Q: The target is a SIP domain-containing protein from Actinomycetes.

Target sequence: MDRTASTYLADVRSSALLTPHLRRIVLEVEGDYESSGIADEWFRIFLPSPAGESAVLPVSQGKGWSFPDGVPREGRWYSIREYAAPLLTVDIVVHEGGAAAEWARATQPGERIAISGPDGRYGADQPTDWELIAADLTGLPAALRILSELPAGKPAVALLEVPGPEDEQTLEVGDDVEVRWIHNPQHGHGASVLPEAVRSMEWRDGTPYVWMSAEAAATRDVRGYVRREKRVPNGCADVVGYWSLRRNTAR

Starting minibinder: MPYDDYEASEIWLITDEVANEAKTEDLSELYDMVVARRESLGGFTEETLALITEVFEEYMGIDN

Modelled complex:
Amino acid sequence: MDRTASTYLADVRSSALLTPHLRRIVLEVEGDYESSGIADEWFRIFLPSPAGESAVLPVSQGKGWSFPDGVPREGRWYSIREYAAPLLTVDIVVHEGGAAAEWARATQPGERIAISGPDGRYGADQPTDWELIAADLTGLPAALRILSELPAGKPAVALLEVPGPEDEQTLEVGDDVEVRWIHNPQHGHGASVLPEAVRSMEWRDGTPYVWMSAEAAATRDVRGYVRREKRVPNGCADVVGYWSLRRNTAR
Amino acid sequence: MPYDDYEASEIWLITDEVANEAKTEDLSELYDMVVARRESLGGFTEETLALITEVFEEYMGIDN
Repeated sequence: MDRTASTYLADVRSSALLTPHLRRIVLEVEGDYESSGIADEWFRIFLPSPAGESAVLPVSQGKGWSFPDGVPREGRWYSIREYAAPLLTVDIVVHEGGAAAEWARATQPGERIAISGPDGRYGADQPTDWELIAADLTGLPAALRILSELPAGKPAVALLEVPGPEDEQTLEVGDDVEVRWIHNPQHGHGASVLPEAVRSMEWRDGTPYVWMSAEAAATRDVRGYVRREKRVPNGCADVVGYWSLRRNTAR
Repeated sequence: MPYDDYEASEIWLITDEVANEAKTEDLSELYDMVVARRESLGGFTEETLALITEVFEEYMGIDN
């Protein structure tokens, strides 16, 4: 039923900076792992614990997980940037104090970890005339995959917020896809500029599919705007909060 | 994900799904939908309900 209830062992193949603020990890996944085919698909990494046994698979208990060695591990959701069996590519934000970021920086080829199967959300419940794809740094891996997998000729506007120009990535898109890189040096510390960008852009004619993946306050703001002001049908919008500045700075 | 705790992070994802799927913006109705969806997955306790409330309020930006 739920692919994310299935778990697999994976072997770290490589870890390197992709950009100043994203570290790319390539995992070799064991077993019969399969992509969901959904462009924004995500999976869970169960971060290893020094107190725990290596390469231990969790057991699902409702929505929770337990490990046979009795040592809890934190599970963190990440976008699958690319899956080409048996290799899974994940891009992890580089920042201080994050357990996943620290793991990604310290990991070495040959480390084994547990991961979940994938799930995803991208896609309208009806035909759309164009797409709006908005993301901050945390949503960027999913946004780039969405853009790379767009059907030929599909019109789109991408609003991609990154800390600076060195965080931009090269992107091959069709003639009807506009890509706008927006620089926000305050990412992680200040408010996203995506809500202003969404409001100020020229919206194309027809029904859009709106996909957004960013900080929670920004996604709340944009979700309200696309529903109430732009009257986008609910089945044509997926506006997802990937992290929360408010929670990160509370305290 | 804003939560390190496994269960809290799952509730965040459920809340996010409900917020995007629901046709209502009524917070009480959204909350009930989150509770119902989490309850359907089993392992639902009083601690689960308290955690849903905490995560829901954080997700919706409700100050207490």

A: All structures and binding effects here are computed predictions, with no experiment to confirm them.

Q: What does Y59→D do in the binder's third helix?

A: Predicted affinity is lower than for the parent, the best design so far and here the starting sequence. Y59 rests against target R223 and hydrogen-bonds to it, while its backbone bonds to target R220. The mutant has no reliable pose, but aspartate may be too short to replace the ring, even with a charge that suits arginine.

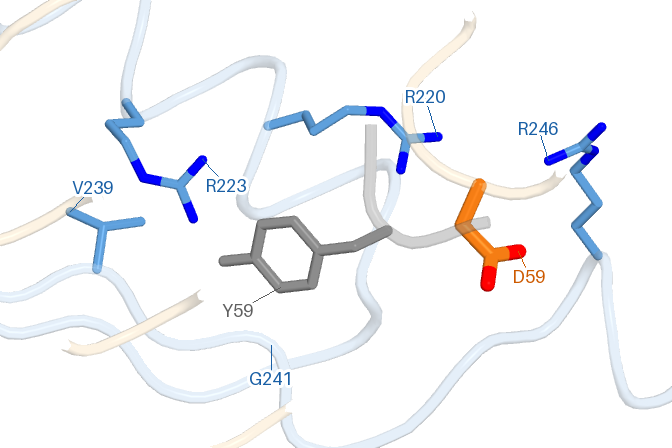
Y59→D is overlaid on the parent's pose, with the old side chain gray, the new one orange, and target residues including R220 and R223 blue. In every panel, a dashed line is a polar contact in that particular model; some don't hold up in repeat predictions, and the text doesn't count them.

Q: What about Y6→E, in the first helix?

A: This also lowers predicted affinity. The tyrosine lies against target R44, K63, G64 and W65. The glutamate's placement is uncertain, but losing a broad ring probably costs more than the nearby positive charges can repay.

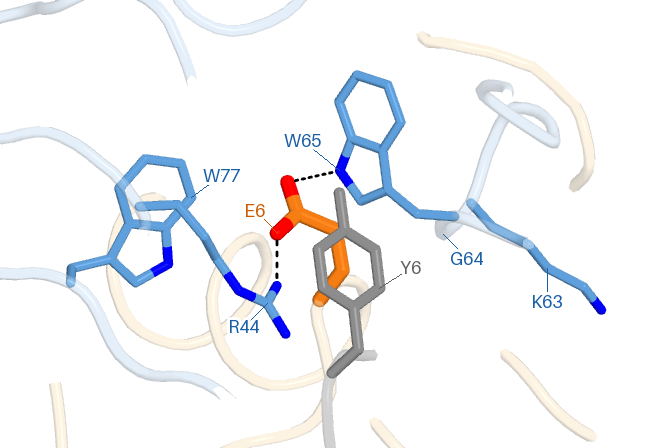
Y6→E is shown with target R44, K63, G64 and W65.

Q: And G61→E, in the loop after the third helix?

A: The mutant has lower predicted affinity. G61 only grazes target R220 and R246, and no dependable pose emerges with glutamate, so contacts don't explain the loss. Glycine may allow a backbone shape this loop needs.

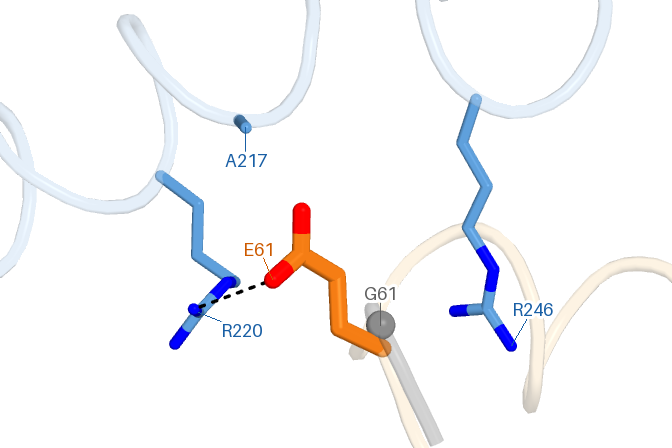
G61→E appears beside target A217, R220 and R246.

Q: How does E25→Q fare, in the loop after the first helix?

A: Predicted affinity is much lower. E25 leans on target R228 and forms a salt bridge with it. Glutamine is similar in size but neutral, which suggests the charge matters, although the mutant cannot be placed with confidence.

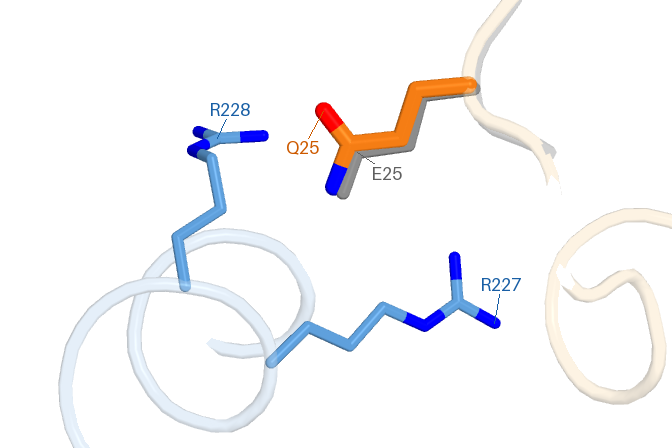
E25→Q is superimposed on the parent's pose near target R227 and R228.

Q: What happens with Y6→R?

A: It gives much lower predicted affinity. Tyrosine's partners include target R44 and K63, so arginine could bring repulsion while giving up aromatic packing with target W65. That is an inference, since the mutant's pose is unresolved.

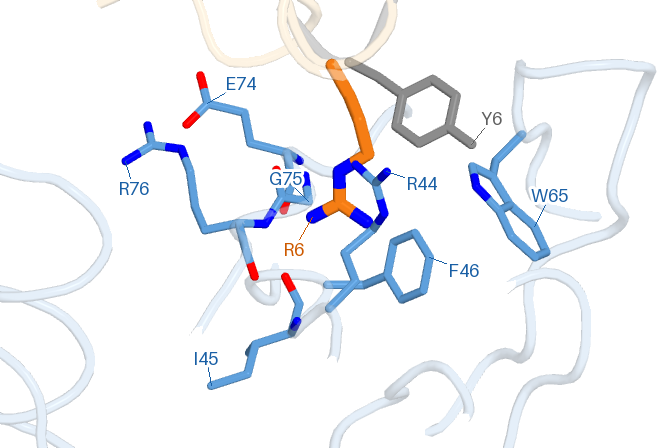
Y6→R is laid onto the parent's pose among target R44, F46, W65 and R76.

Q: What about E57→Q + E58→F, in the third helix?

A: Together they leave predicted affinity much lower. E57 only brushes target R246, whereas E58 forms a salt bridge with it, hydrogen-bonds to target S244 and the R247 backbone, and packs against R247. Losing that network is a plausible cause, but neither mutation is isolated and there is no trustworthy pose.

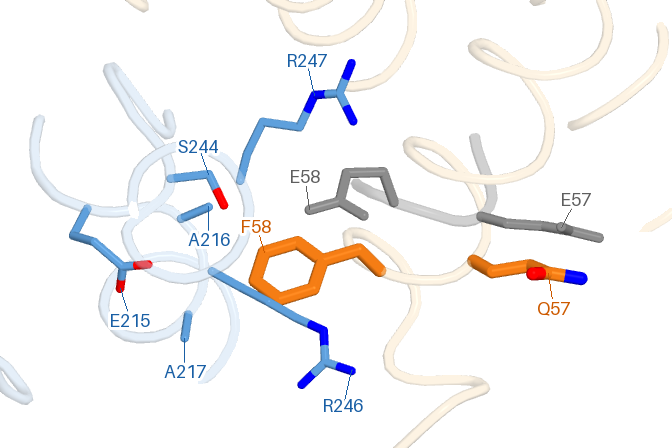
E57→Q + E58→F is shown with target residues including S244, R246 and R247.

Q: And Y6→E + V55→I?

A: Predicted affinity is lower, so the starting sequence remains the parent. V55, in the binder's third helix, has no lasting target contact, and the mutant's pose is uncertain. The result resembles Y6→E alone, suggesting that V55→I does not make up for the missing tyrosine.

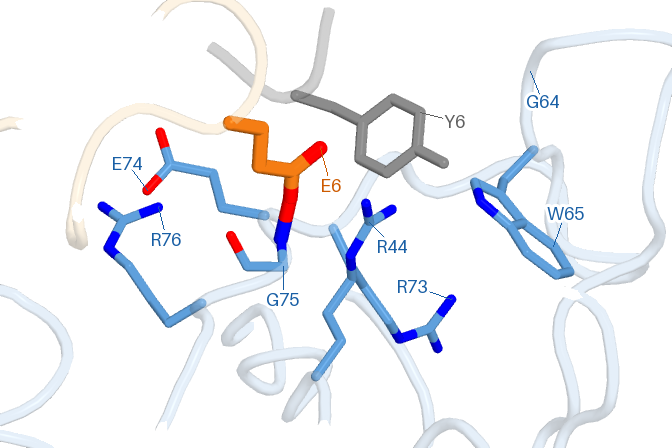
Y6→E from the double mutant appears with target R44, G64, W65 and R73.

Q: What does D16→N + M60→Y do, in the first and third helices?

A: Predicted affinity is much higher, and this mutant becomes the parent. N16 gives up aspartate's salt bridges to target R121 and R223, keeps the packing on V240 and the hydrogen bond to the G241 backbone, and adds packing against G241. Y60 rests on target R220, which methionine hardly reaches.

Elsewhere, binder W12 gains contact with target W243, and binder N20 trades packing on target V239 for contacts with D238 and V240. Binder E25 and Y59 lose their packing on target R228 and R223, respectively. A neutral amide may suit the target strand, and a ring may cover the arginine better, but the two effects cannot be separated.

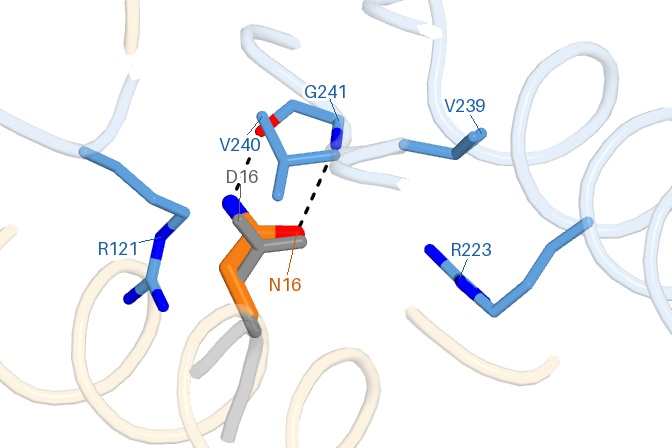
D16→N is shown with target R121, R223, V240 and G241.

Q: How does Y6→I compare with that parent?

A: It has higher predicted affinity and is carried forward. In the parent, Y6 touches target R44, F46 and W65 and hydrogen-bonds to W65. Isoleucine keeps R44 and F46, adds target F67, R73 and E74, and makes a backbone-to-backbone hydrogen bond with R73. A branched hydrophobic group seems to fit this partly aromatic patch better, even though binder N20 loses its contacts with target D238 and V240.

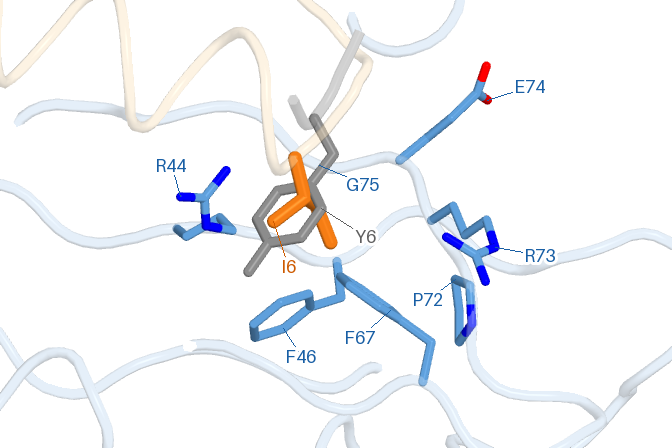
Y6→I appears among target R44, F46, F67, R73 and E74.

Q: What about D5→Y, in the loop before the first helix?

A: Much lower predicted affinity results. D5 makes only glancing contact with target R73, and the mutant has no reliable pose, so the contacts offer little explanation. Aspartate might help start the helix or complement the positive surface nearby.

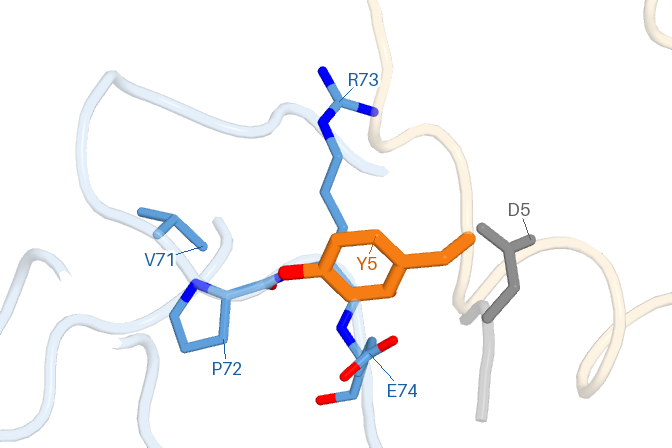
D5→Y is overlaid on the parent's pose beside target V71, P72, R73 and E74.

Q: And K23→D, just past the first helix?

A: Predicted affinity is higher, making this the new parent. Lysine scarcely meets target N234, while aspartate hydrogen-bonds to it. Binder A19 and Y59 also gain packing on target R223 and A216, respectively, though binder E58 loses packing on target S244. The new bond may explain the gain, perhaps helped by a charge that suits this arginine-rich face.

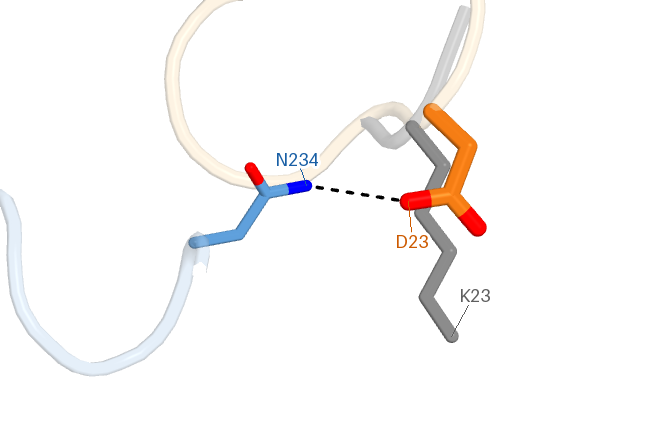
K23→D is shown next to target N234.

Q: What happens with I6→E?

A: Predicted affinity is lower, so isoleucine stays. Glutamate touches target R44, G64 and W65 but loses isoleucine's contacts with F46, F67, R73 and E74. Target R44 also loses its hydrogen bond with binder S9 and its salt bridge with binder E10. As with the other charged replacements, the likely problem is poorer hydrophobic packing.

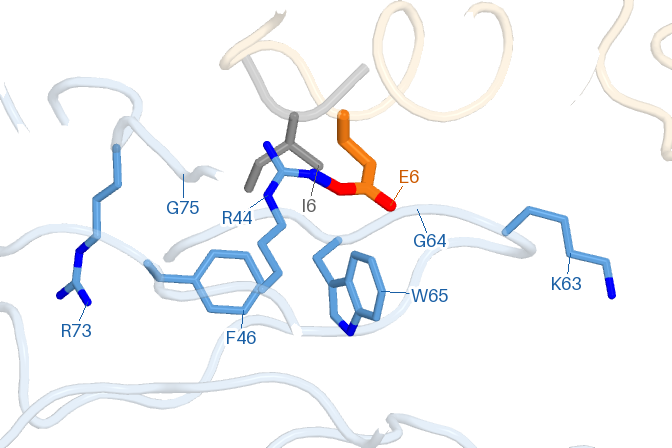
I6→E appears with target R44, F46, G64 and W65.

Q: How about E25→D?

A: Predicted affinity is about the same, and the parent keeps E25. Aspartate retains the salt bridge to target R228 without glutamate's packing. Alongside E25→Q, this suggests that charge matters more than length here.

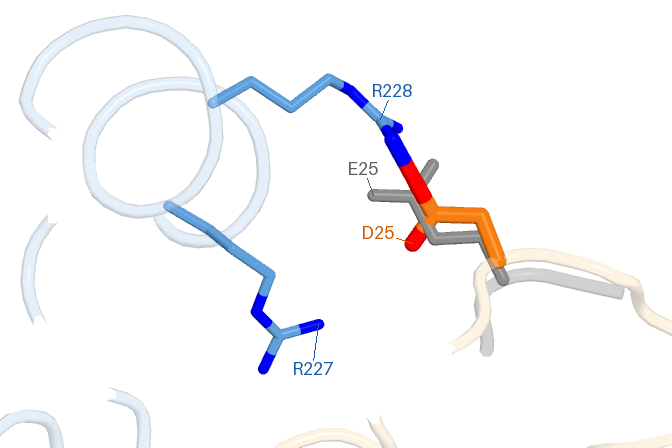
E25→D is shown beside target R227 and R228.

Q: What does E10→Y do in the first helix?

A: It leaves predicted affinity essentially unchanged and is not kept. A salt bridge to target R44 gives way to packing against target W77, and the two interactions may be of similar value.

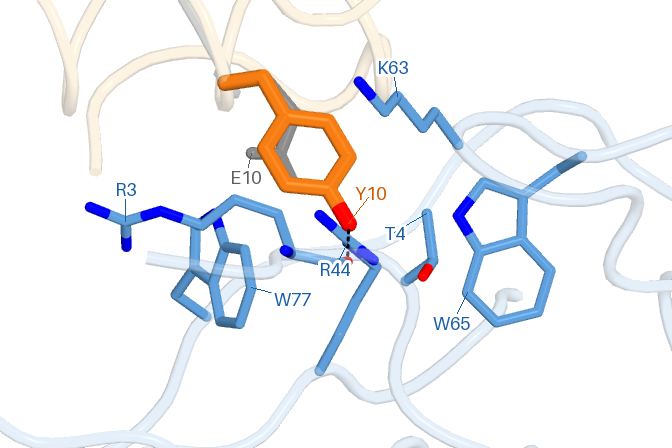
E10→Y appears with target residues including R44, W65 and W77.

Q: And D63→Q, in the binder's tail?

A: There is little change in predicted affinity, so the parent stands. D63 forms a salt bridge with target R246, which glutamine only skims. That bridge may add little because the tail is flexible, or because binder E58 already pairs with the same arginine.

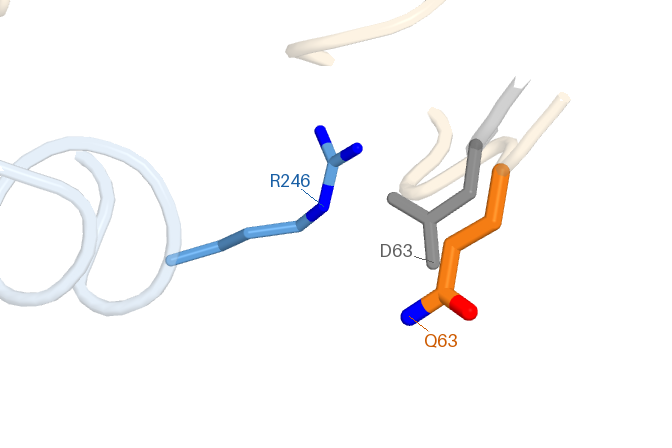
D63→Q is shown with target R246.

Q: Which design is best overall?

A: The one carrying Y6→I + D16→N + K23→D + M60→Y, with much higher predicted affinity than the start and a confidently modeled interface.

Its sequence: MPYDDIEASEIWLITNEVANEADTEDLSELYDMVVARRESLGGFTEETLALITEVFEEYYGIDN

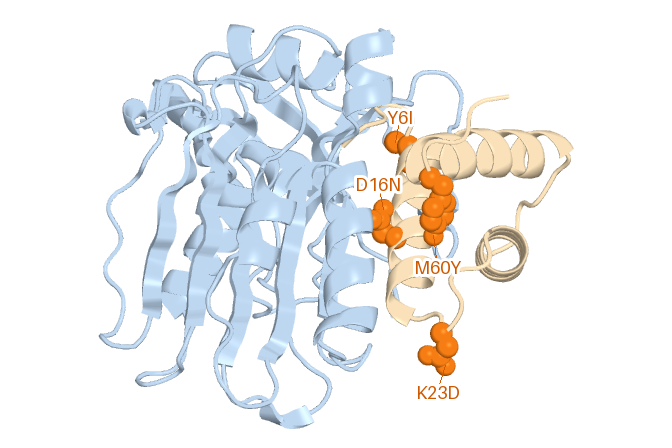
The whole complex shows the target in pale blue and the binder in pale orange, with the side chains that differ from the start as orange spheres.

Q: What does this target want from a binder?

A: The predictions favor a hydrophobic side chain at binder position 6, with isoleucine the best tried, against target F46, W65 and F67. They favor an acid at 25 for target R228, aspartate at 23 for target N234, and tyrosine at 59 by target R220 and R223. Asparagine at 16 and tyrosine at 60 are supported as a pair. Binder W12 and N20 hydrogen-bond to the target's strand backbone, though neither is varied, and E58 holds a polar network around target R246. Positions 10 and 63 tolerate the replacements tried.

The predictions argue against either charge at 6, a neutral amide at 25, D5→Y, Y59→D, G61→E and E57→Q + E58→F. Although the site is rich in arginine, an added acid is expected to help only in particular places, and not at the cost of good packing.